# Nanobody mutations at the interface with a DUF6916 protein

The target is a DUF6916 domain-containing protein from Pseudomonadota.

Target sequence: MLQQVHSRHFQPLLGQTGSLTLPDGSRLPVRFETLEETPRAKLPNIERMPFSVELNSLESTPFVDGLCELEVPELGKIEGVFVSRMPPMGRDPALGYFYIAFN

Starting nanobody, numbered sequentially along the chain: QWQLVESGGGLVQAGGSLRLSCTASGFTFSIRAMGWYRQTAGNEREWVALIIGGYKKLYADSVKGRFTISRDNAKNTVYLQMNSLKPEDTAVYYCTATEIDANGNGKRYWGQGTPVTVSS

Co-folded model of the target and the binder:
Amino acid sequence: MLQQVHSRHFQPLLGQTGSLTLPDGSRLPVRFETLEETPRAKLPNIERMPFSVELNSLESTPFVDGLCELEVPELGKIEGVFVSRMPPMGRDPALGYFYIAFN
Amino acid sequence: QWQLVESGGGLVQAGGSLRLSCTASGFTFSIRAMGWYRQTAGNEREWVALIIGGYKKLYADSVKGRFTISRDNAKNTVYLQMNSLKPEDTAVYYCTATEIDANGNGKRYWGQGTPVTVSS
């Protein structure tokens, strides 16, 4: 399933709000901020163009890292998505900032 | 018991290089992300580099082009090759690792830190 996910599936979500389903089943409201293809990360035996998605929470959250679910256009729910928390890096420290990599 | 064992820190002249390493052991579940933060006295820890899923490499703007992160997944060991070091790279460097448990919860662990001093 995750190998079928491409950067184009996230393109309609940029600048939009959505929901990240956390490992405990709770939902975290998020905004999809950045979509970037990362050709430098491409391995010779991997056909999909690697890409990354950055998103931030719309409220305070203690969530750091975990396997989450989210909804994307065309494919619907995608599961087993590893989501990693990044530092604020000069942004509002009350919110969570997250990174997803697809290779 | 789990361990994060860091090595490779020390004193180096500006323009020089160091290679940091950190090995994760004693964890029950897989380590899905590893990386490096650094901290100077009186300041918050600053993100330096992360490697996610064993392959996706991320760098802070201040170190791009000079530092390279890599991971030996079989050994659960992360490396930070630090080239063209500057005095402003002087800090205590902390290894971090994320373990994902059976329920999908991530827990982030931190090493004790290894000091790096870059003299002009």
């Amino acid at each position: 399933m995750l190998q079928q996910v491409h950067s184009r599936h996230f393109q309609p979500l940029l600048g939009q709000t959505g929901s990240l389903t956390l490992p405990d089943g709770s939902r975290l409201p998020v905004r999809f901020e950045t979509l970037e293809e990362t050709p430098r990360a491409k391995l010779p035996n991997i056909e999909r163009m690697p890409f990354s998605v950055e998103l931030n929470s719309l409220e305070s959250t203690p969530f750091v890292d975990g396997l989450c679910e989210l909804e994307v256009p065309e494919l619907g729910k995608i599961e087993g998505v590893f989501v990693s928390r990044m530092p604020p890096m000069g942004r509002d420290p009350a919110l969570g900032y997250f990174y997803i990599a697809f290779n | 018991q789990w361990q994060l064992v860091e090595s490779g820190g020390g004193l180096v002249q500006a323009g020089g290089s160091l290679r940091l390493s950190c090995t994760a052991s004693g964890f029950t579940f897989s380590i899905r992300a590893m990386g490096w933060y650094r901290q100077t006295a009186g300041n918050e820890r600053e993100w330096v580099a992360l490697i996610i899923g064993g392959y996706k490499k991320l760098y802070a703007d201040s170190v791009k082009g000079r530092f390279t992160i890599s991971r030996d997944n079989a050994k659960n060991t992360v490396y930070l090759q630090m080239n063209s070091l500057k005095p402003e790279d002087t800090a205590v460097y902390y290894c971090t690792a994320t373990e994902i448990d059976a329920n999908g919860n991530g827990k982030r662990y931190w090493g004790q830190g290894t000091p790096v001093t870059v003299s002009s």

The structures and binding effects described here, however plausible, are computed and have not been measured.

## The CDR3 backbone beside target D65

In the G106->P variant, predicted recognition of the target is poorer than in the starting design, which serves as the baseline. Binder G106 forms a main-chain hydrogen bond with the backbone of target D65, whereas the variant cannot be placed reliably on the target. Proline lacks an amide hydrogen and restricts the backbone, so it probably cannot reproduce the glycine's pairing. G106 stays.

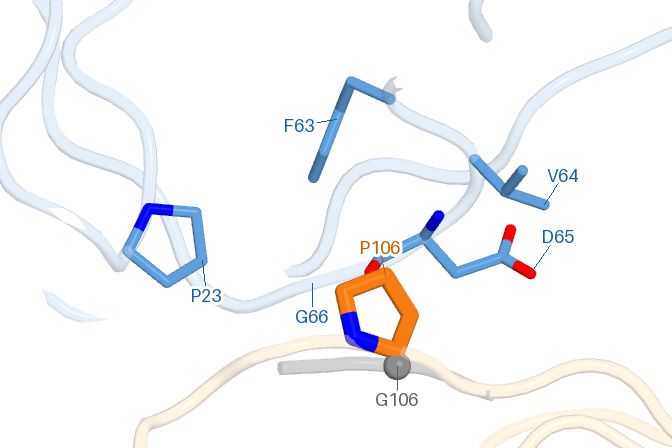
G106->P is overlaid on the earlier design's pose near target V64, D65 and G66, with the old residue gray, the new one orange and target residues blue. Throughout, dashed lines are the polar contacts of just the one model drawn; a bond that most other predictions lack is treated as absent in the text.

## CDR2 and CDR1 around target A101, Y99 and F82

The predicted consequence of K56->F is greatly strengthened binding. In CDR2, binder K56 hydrogen-bonds to target T38 and Y99 and lies against Y99 and A101. The phenylalanine gives up those bonds and rests against target T38, A41, S52 and A101, while neighboring binder Y55 shifts from target N103 to L43. This uncharged patch may accept a flat ring more readily than a charged amine. F56 enters the baseline.

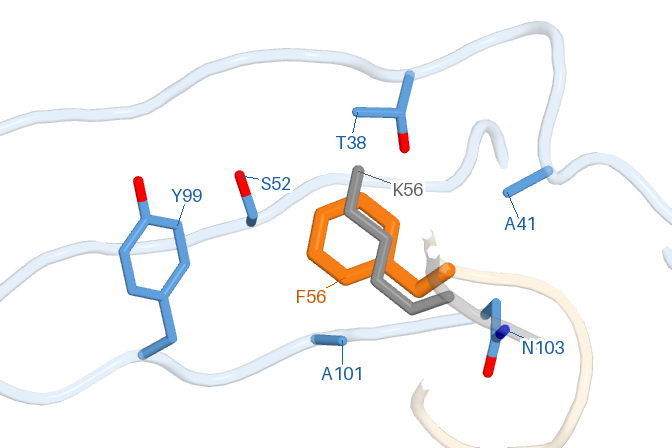
K56->F is shown with target T38, A41, S52, Y99, A101 and N103.

The computed binding outcome for R32->P, relative to the new baseline, is a gain. Both residues at this CDR1 position touch target F82, and the only added contact is elsewhere, between binder F56 and target F102. Proline may hold the loop in a favorable shape while still offering a nonpolar surface to the aromatic ring. P32 is carried forward with F56.

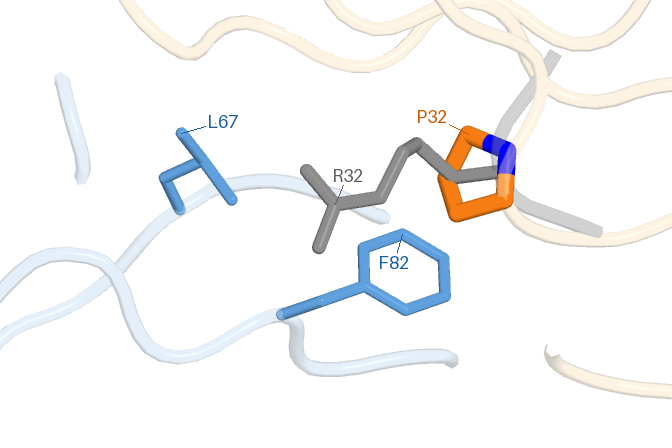
R32->P is shown beside target L67 and F82.

In the L58->F variant, modelled recognition falls below that of the baseline. Binder L58, in CDR2, contacts target M86 and Y99, but phenylalanine keeps only Y99, and binder I52 loses its own contact with that tyrosine. The larger, rigid ring seems to fit less well between these residues. L58 is retained.

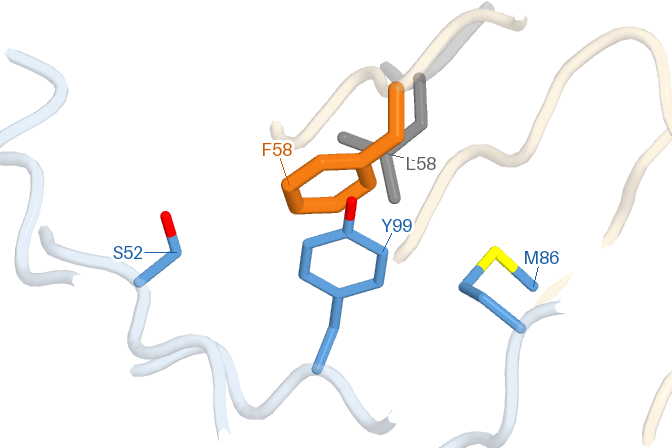
L58->F is shown with target S52, M86 and Y99.

The expected consequence of P32->V is weakened binding. Valine still meets target F82, but binder L50 parts from target M86, and binder F56 from target P50 and F102. Since valine is also small and nonpolar, the result suggests that proline contributes through backbone shape, with effects that reach CDR2. The baseline keeps P32.

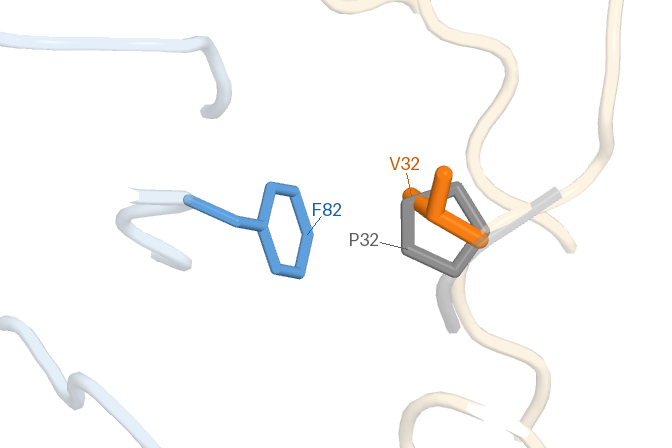
P32->V is shown next to target F82.

For F56->S, the predicted binding outcome is roughly a wash. In the current baseline, binder F56 touches target T38, A41, P50, F51, S52, A101, F102 and N103. Serine replaces all of this with a hydrogen bond to target N103. A small polar group that finds a partner can apparently stand in for broad aromatic packing, so the extent of contact alone is a poor guide here. With no clear gain, F56 remains.

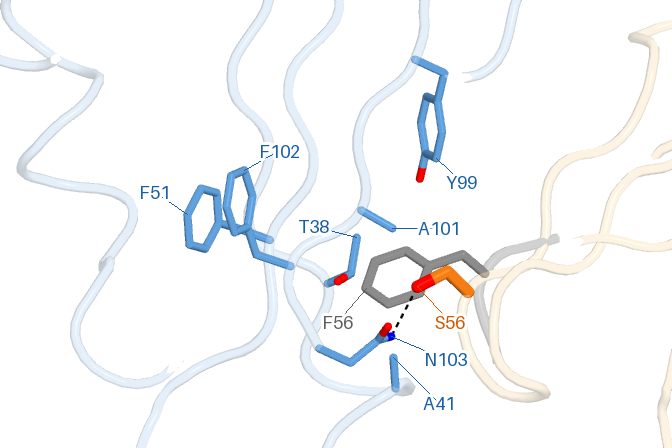
F56->S is shown among target T38, A41, F51, A101, F102 and N103.

In the P32->Y variant, computed recognition is far poorer than in the baseline. Tyrosine maintains the contact with target F82, yet binder W47, L50 and I52 lose their respective contacts with target M89, M86 and Y99. Making room for the bulky ring may shift the nanobody enough to loosen its framework and CDR2 packing. The mutation is dropped.

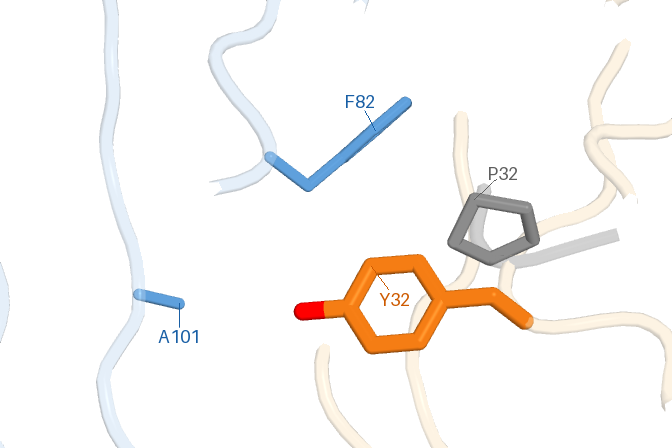
P32->Y is shown with target F82 and A101.

## CDR3 along target V64 to L67

The modelled consequence of G104->R is essentially preserved binding. The main-chain hydrogen bond from binder residue 104 to the backbone of target L67 survives, and the arginine also leans against L67. That extra contact brings no evident benefit, which suggests that this position works mainly through its backbone and has room for a side chain. G104 stays in the baseline.

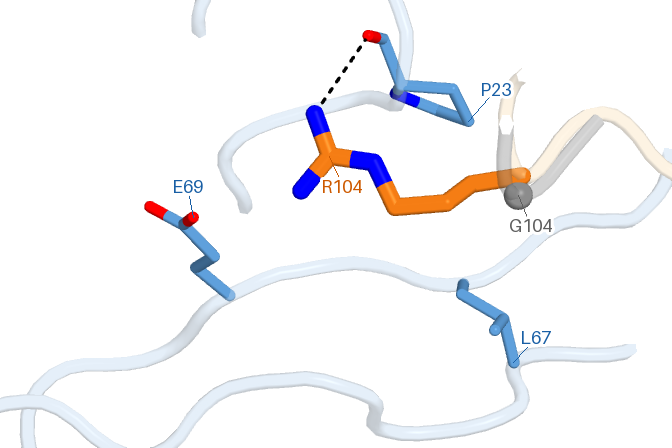
G104->R is shown near target P23, L67 and E69.

The predicted binding outcome for binder N103->P, compared with the baseline, is a large loss. The asparagine only grazes target P23, and proline makes no consistent contact with the target, so direct interactions explain little. Farther along the loop, binder R108 loses its packing against target V64 and D65. Proline may force an unsuitable turn on CDR3, disturbing residues that do engage the target. The asparagine is kept.

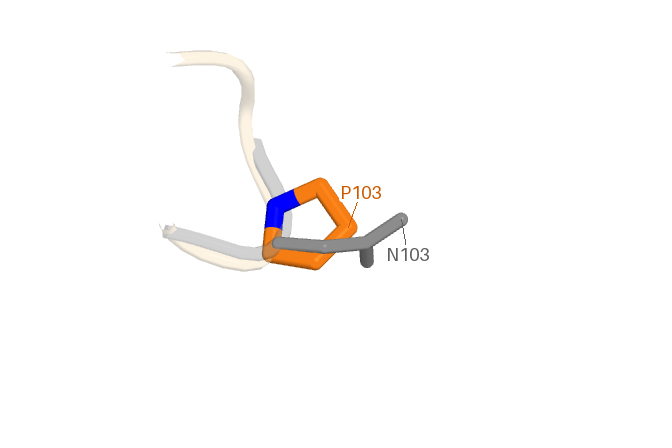
Binder N103->P is shown with no target residue close enough to be drawn.

In the R108->K variant, recognition is expected to be poorer than in the baseline. Binder R108 lies against target V64 and D65, forms a salt bridge with D65 and hydrogen-bonds to the backbone of target R85. Lysine merely brushes D65. The hydrogen bond from binder T98 to target D65 also disappears, as does the contact of binder L50 with target M86. Positive charge alone seems insufficient, probably because arginine's flat guanidinium group can reach several partners at once. R108 remains.

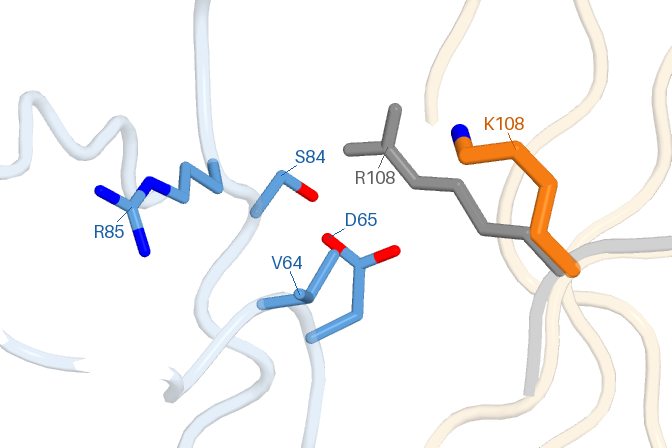
R108->K is shown with target V64, D65, S84 and R85.

The computed consequence of G106->H is severely weakened binding. Binder G106 pairs with the backbone of target D65, but the histidine variant yields no trustworthy bound arrangement from which to read new contacts. Histidine has the amide hydrogen that proline lacks, so a missing donor cannot explain both results. More likely the site needs glycine's small size or backbone freedom, and glycine is retained.

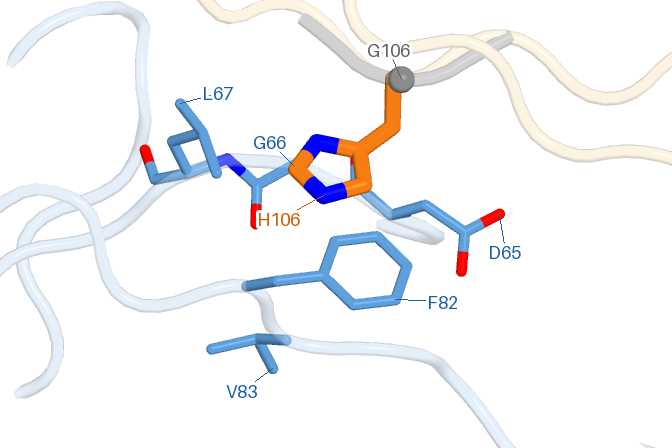
G106->H is overlaid on the earlier design's pose near target D65, G66, L67 and F82.

For I100->F, the modelled binding outcome is a large loss against the baseline. Binder I100 sits against target G66, L67 and F82, a nonpolar patch adjoining the backbone pairing. With phenylalanine, the nanobody's placement becomes uncertain. The ring may be too large for the space, although no reliable structure confirms this. I100 stays.

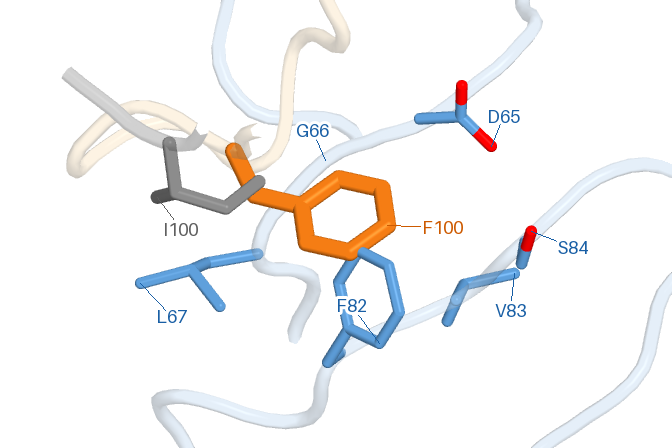
I100->F is overlaid on the earlier design's pose near target D65, G66, L67 and F82.

In the I100->L variant, predicted recognition is poorer than in the baseline. Leucine touches target G66, L67 and F82 just as isoleucine does, so the contacts do not account for the difference. Isoleucine's branch near the backbone may fill the site more closely or favor an extended main chain, and neither leucine nor phenylalanine has that branch. The baseline is unchanged.

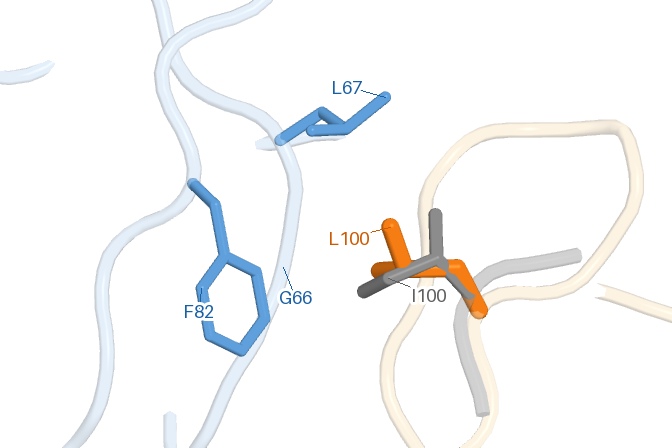
I100->L is shown against target G66, L67 and F82.

## CDR2 near target A41 and CDR1 at target F82

The expected consequence of F56->I is greatly weakened binding. Isoleucine retains contact with target P50, A101 and N103 but loses T38, A41, F51, S52 and F102. Binder I52, L58 and R108 also separate from target Y99, M86 and V64, respectively. Given that serine is tolerated, reduced packing is unlikely to be the whole cause. Isoleucine offers neither a flat ring nor a hydrogen-bonding side chain, and its branched shape may unsettle the surrounding interface. F56 is kept.

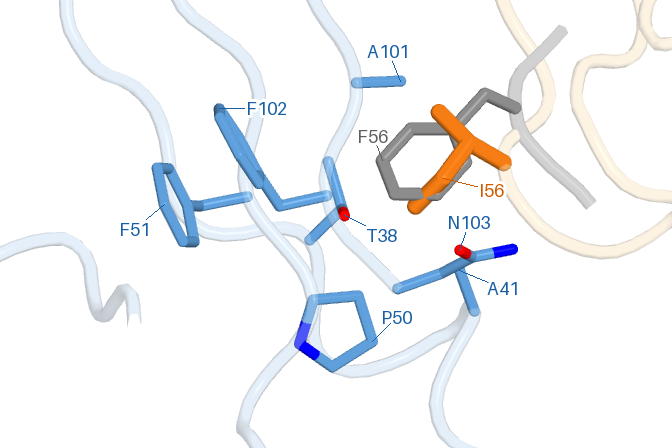
F56->I is shown among target T38, A41, P50, F51, A101, F102 and N103.

The computed binding outcome for P32->L, relative to the baseline, is a large loss. Leucine still touches target F82, but binder I52, F56 and L58 lose their respective contacts with target Y99, F102 and M86. Every residue tried at binder position 32 reaches F82, so that contact does not distinguish them. Proline's compact, constrained ring plausibly lets CDR2 settle best, and P32 remains.

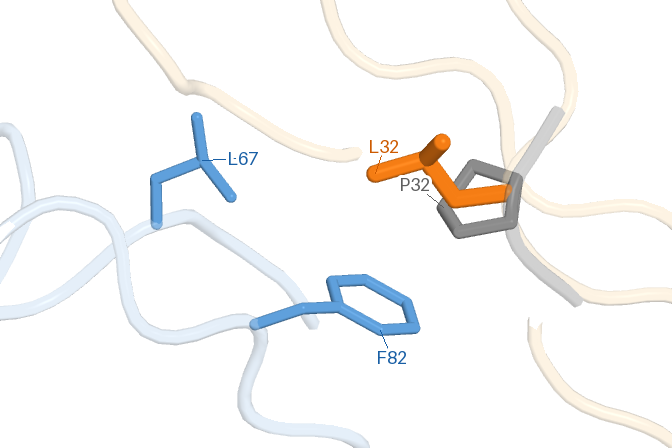
P32->L is shown beside target L67 and F82.

In the Y55->N variant, predicted recognition of the target improves over the baseline. Binder Y55, in CDR2, rests against target A41 and L43. Asparagine preserves both contacts and adds hydrogen bonds to the backbone of target A41 and to target N103. Its short amide appears to satisfy polar groups that the tyrosine does not engage. N55 is carried forward.

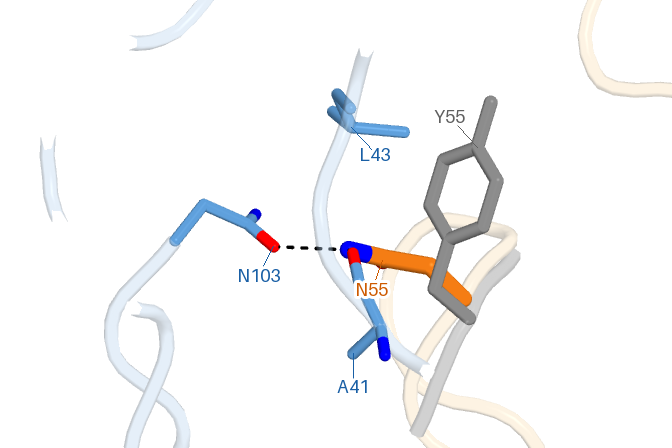
Y55->N is shown with target A41, L43 and N103.

## The whole interface

The best design carries R32->P/Y55->N/K56->F. Its interface is modelled with confidence, and its predicted binding is far better than that of the starting nanobody.

Final sequence: QWQLVESGGGLVQAGGSLRLSCTASGFTFSIPAMGWYRQTAGNEREWVALIIGGNFKLYADSVKGRFTISRDNAKNTVYLQMNSLKPEDTAVYYCTATEIDANGNGKRYWGQGTPVTVSS

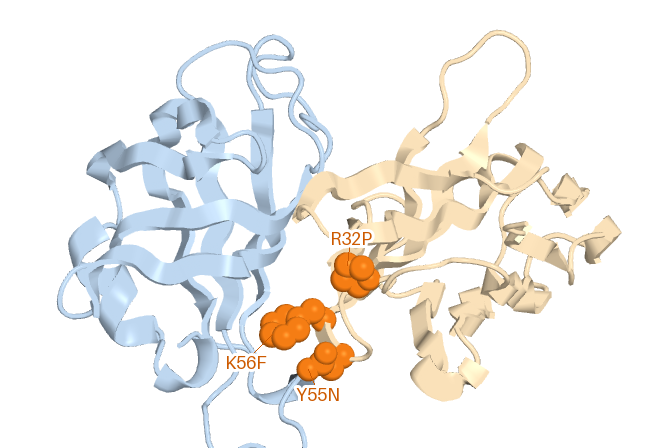
The final complex is shown with the target pale blue, the binder pale orange and the side chains that differ from the start as orange spheres.

The predictions favor a binder whose CDR3 backbone pairs with target D65 and L67. Glycine is preferred at binder position 106, while position 104 also accepts arginine. Binder T98 and R108 supply polar partners for target D65, and I100 covers the nonpolar patch at target G66, L67 and F82. In CDR1, proline is the preferred residue at position 32, which joins binder A33 and I52 around target F82.

In CDR2, the predictions favor a short hydrogen-bonding amide at position 55 and phenylalanine at 56, with serine comparable when tested alongside Y55. Binder L58 bridges target M86 and Y99. Binder W47 and L50 add nonpolar contacts around target M86, P87 and M89, although they, like A33, I52 and T98, are untested by mutation.

The changes to avoid, by these predictions, are replacing binder G106, placing proline at 103, substituting lysine at 108, using lysine or isoleucine at 56, and adding aromatic bulk at 32, 58 or 100. Even leucine for isoleucine at 100 is disfavored, so side-chain shape appears to matter here beyond charge or hydrophobicity.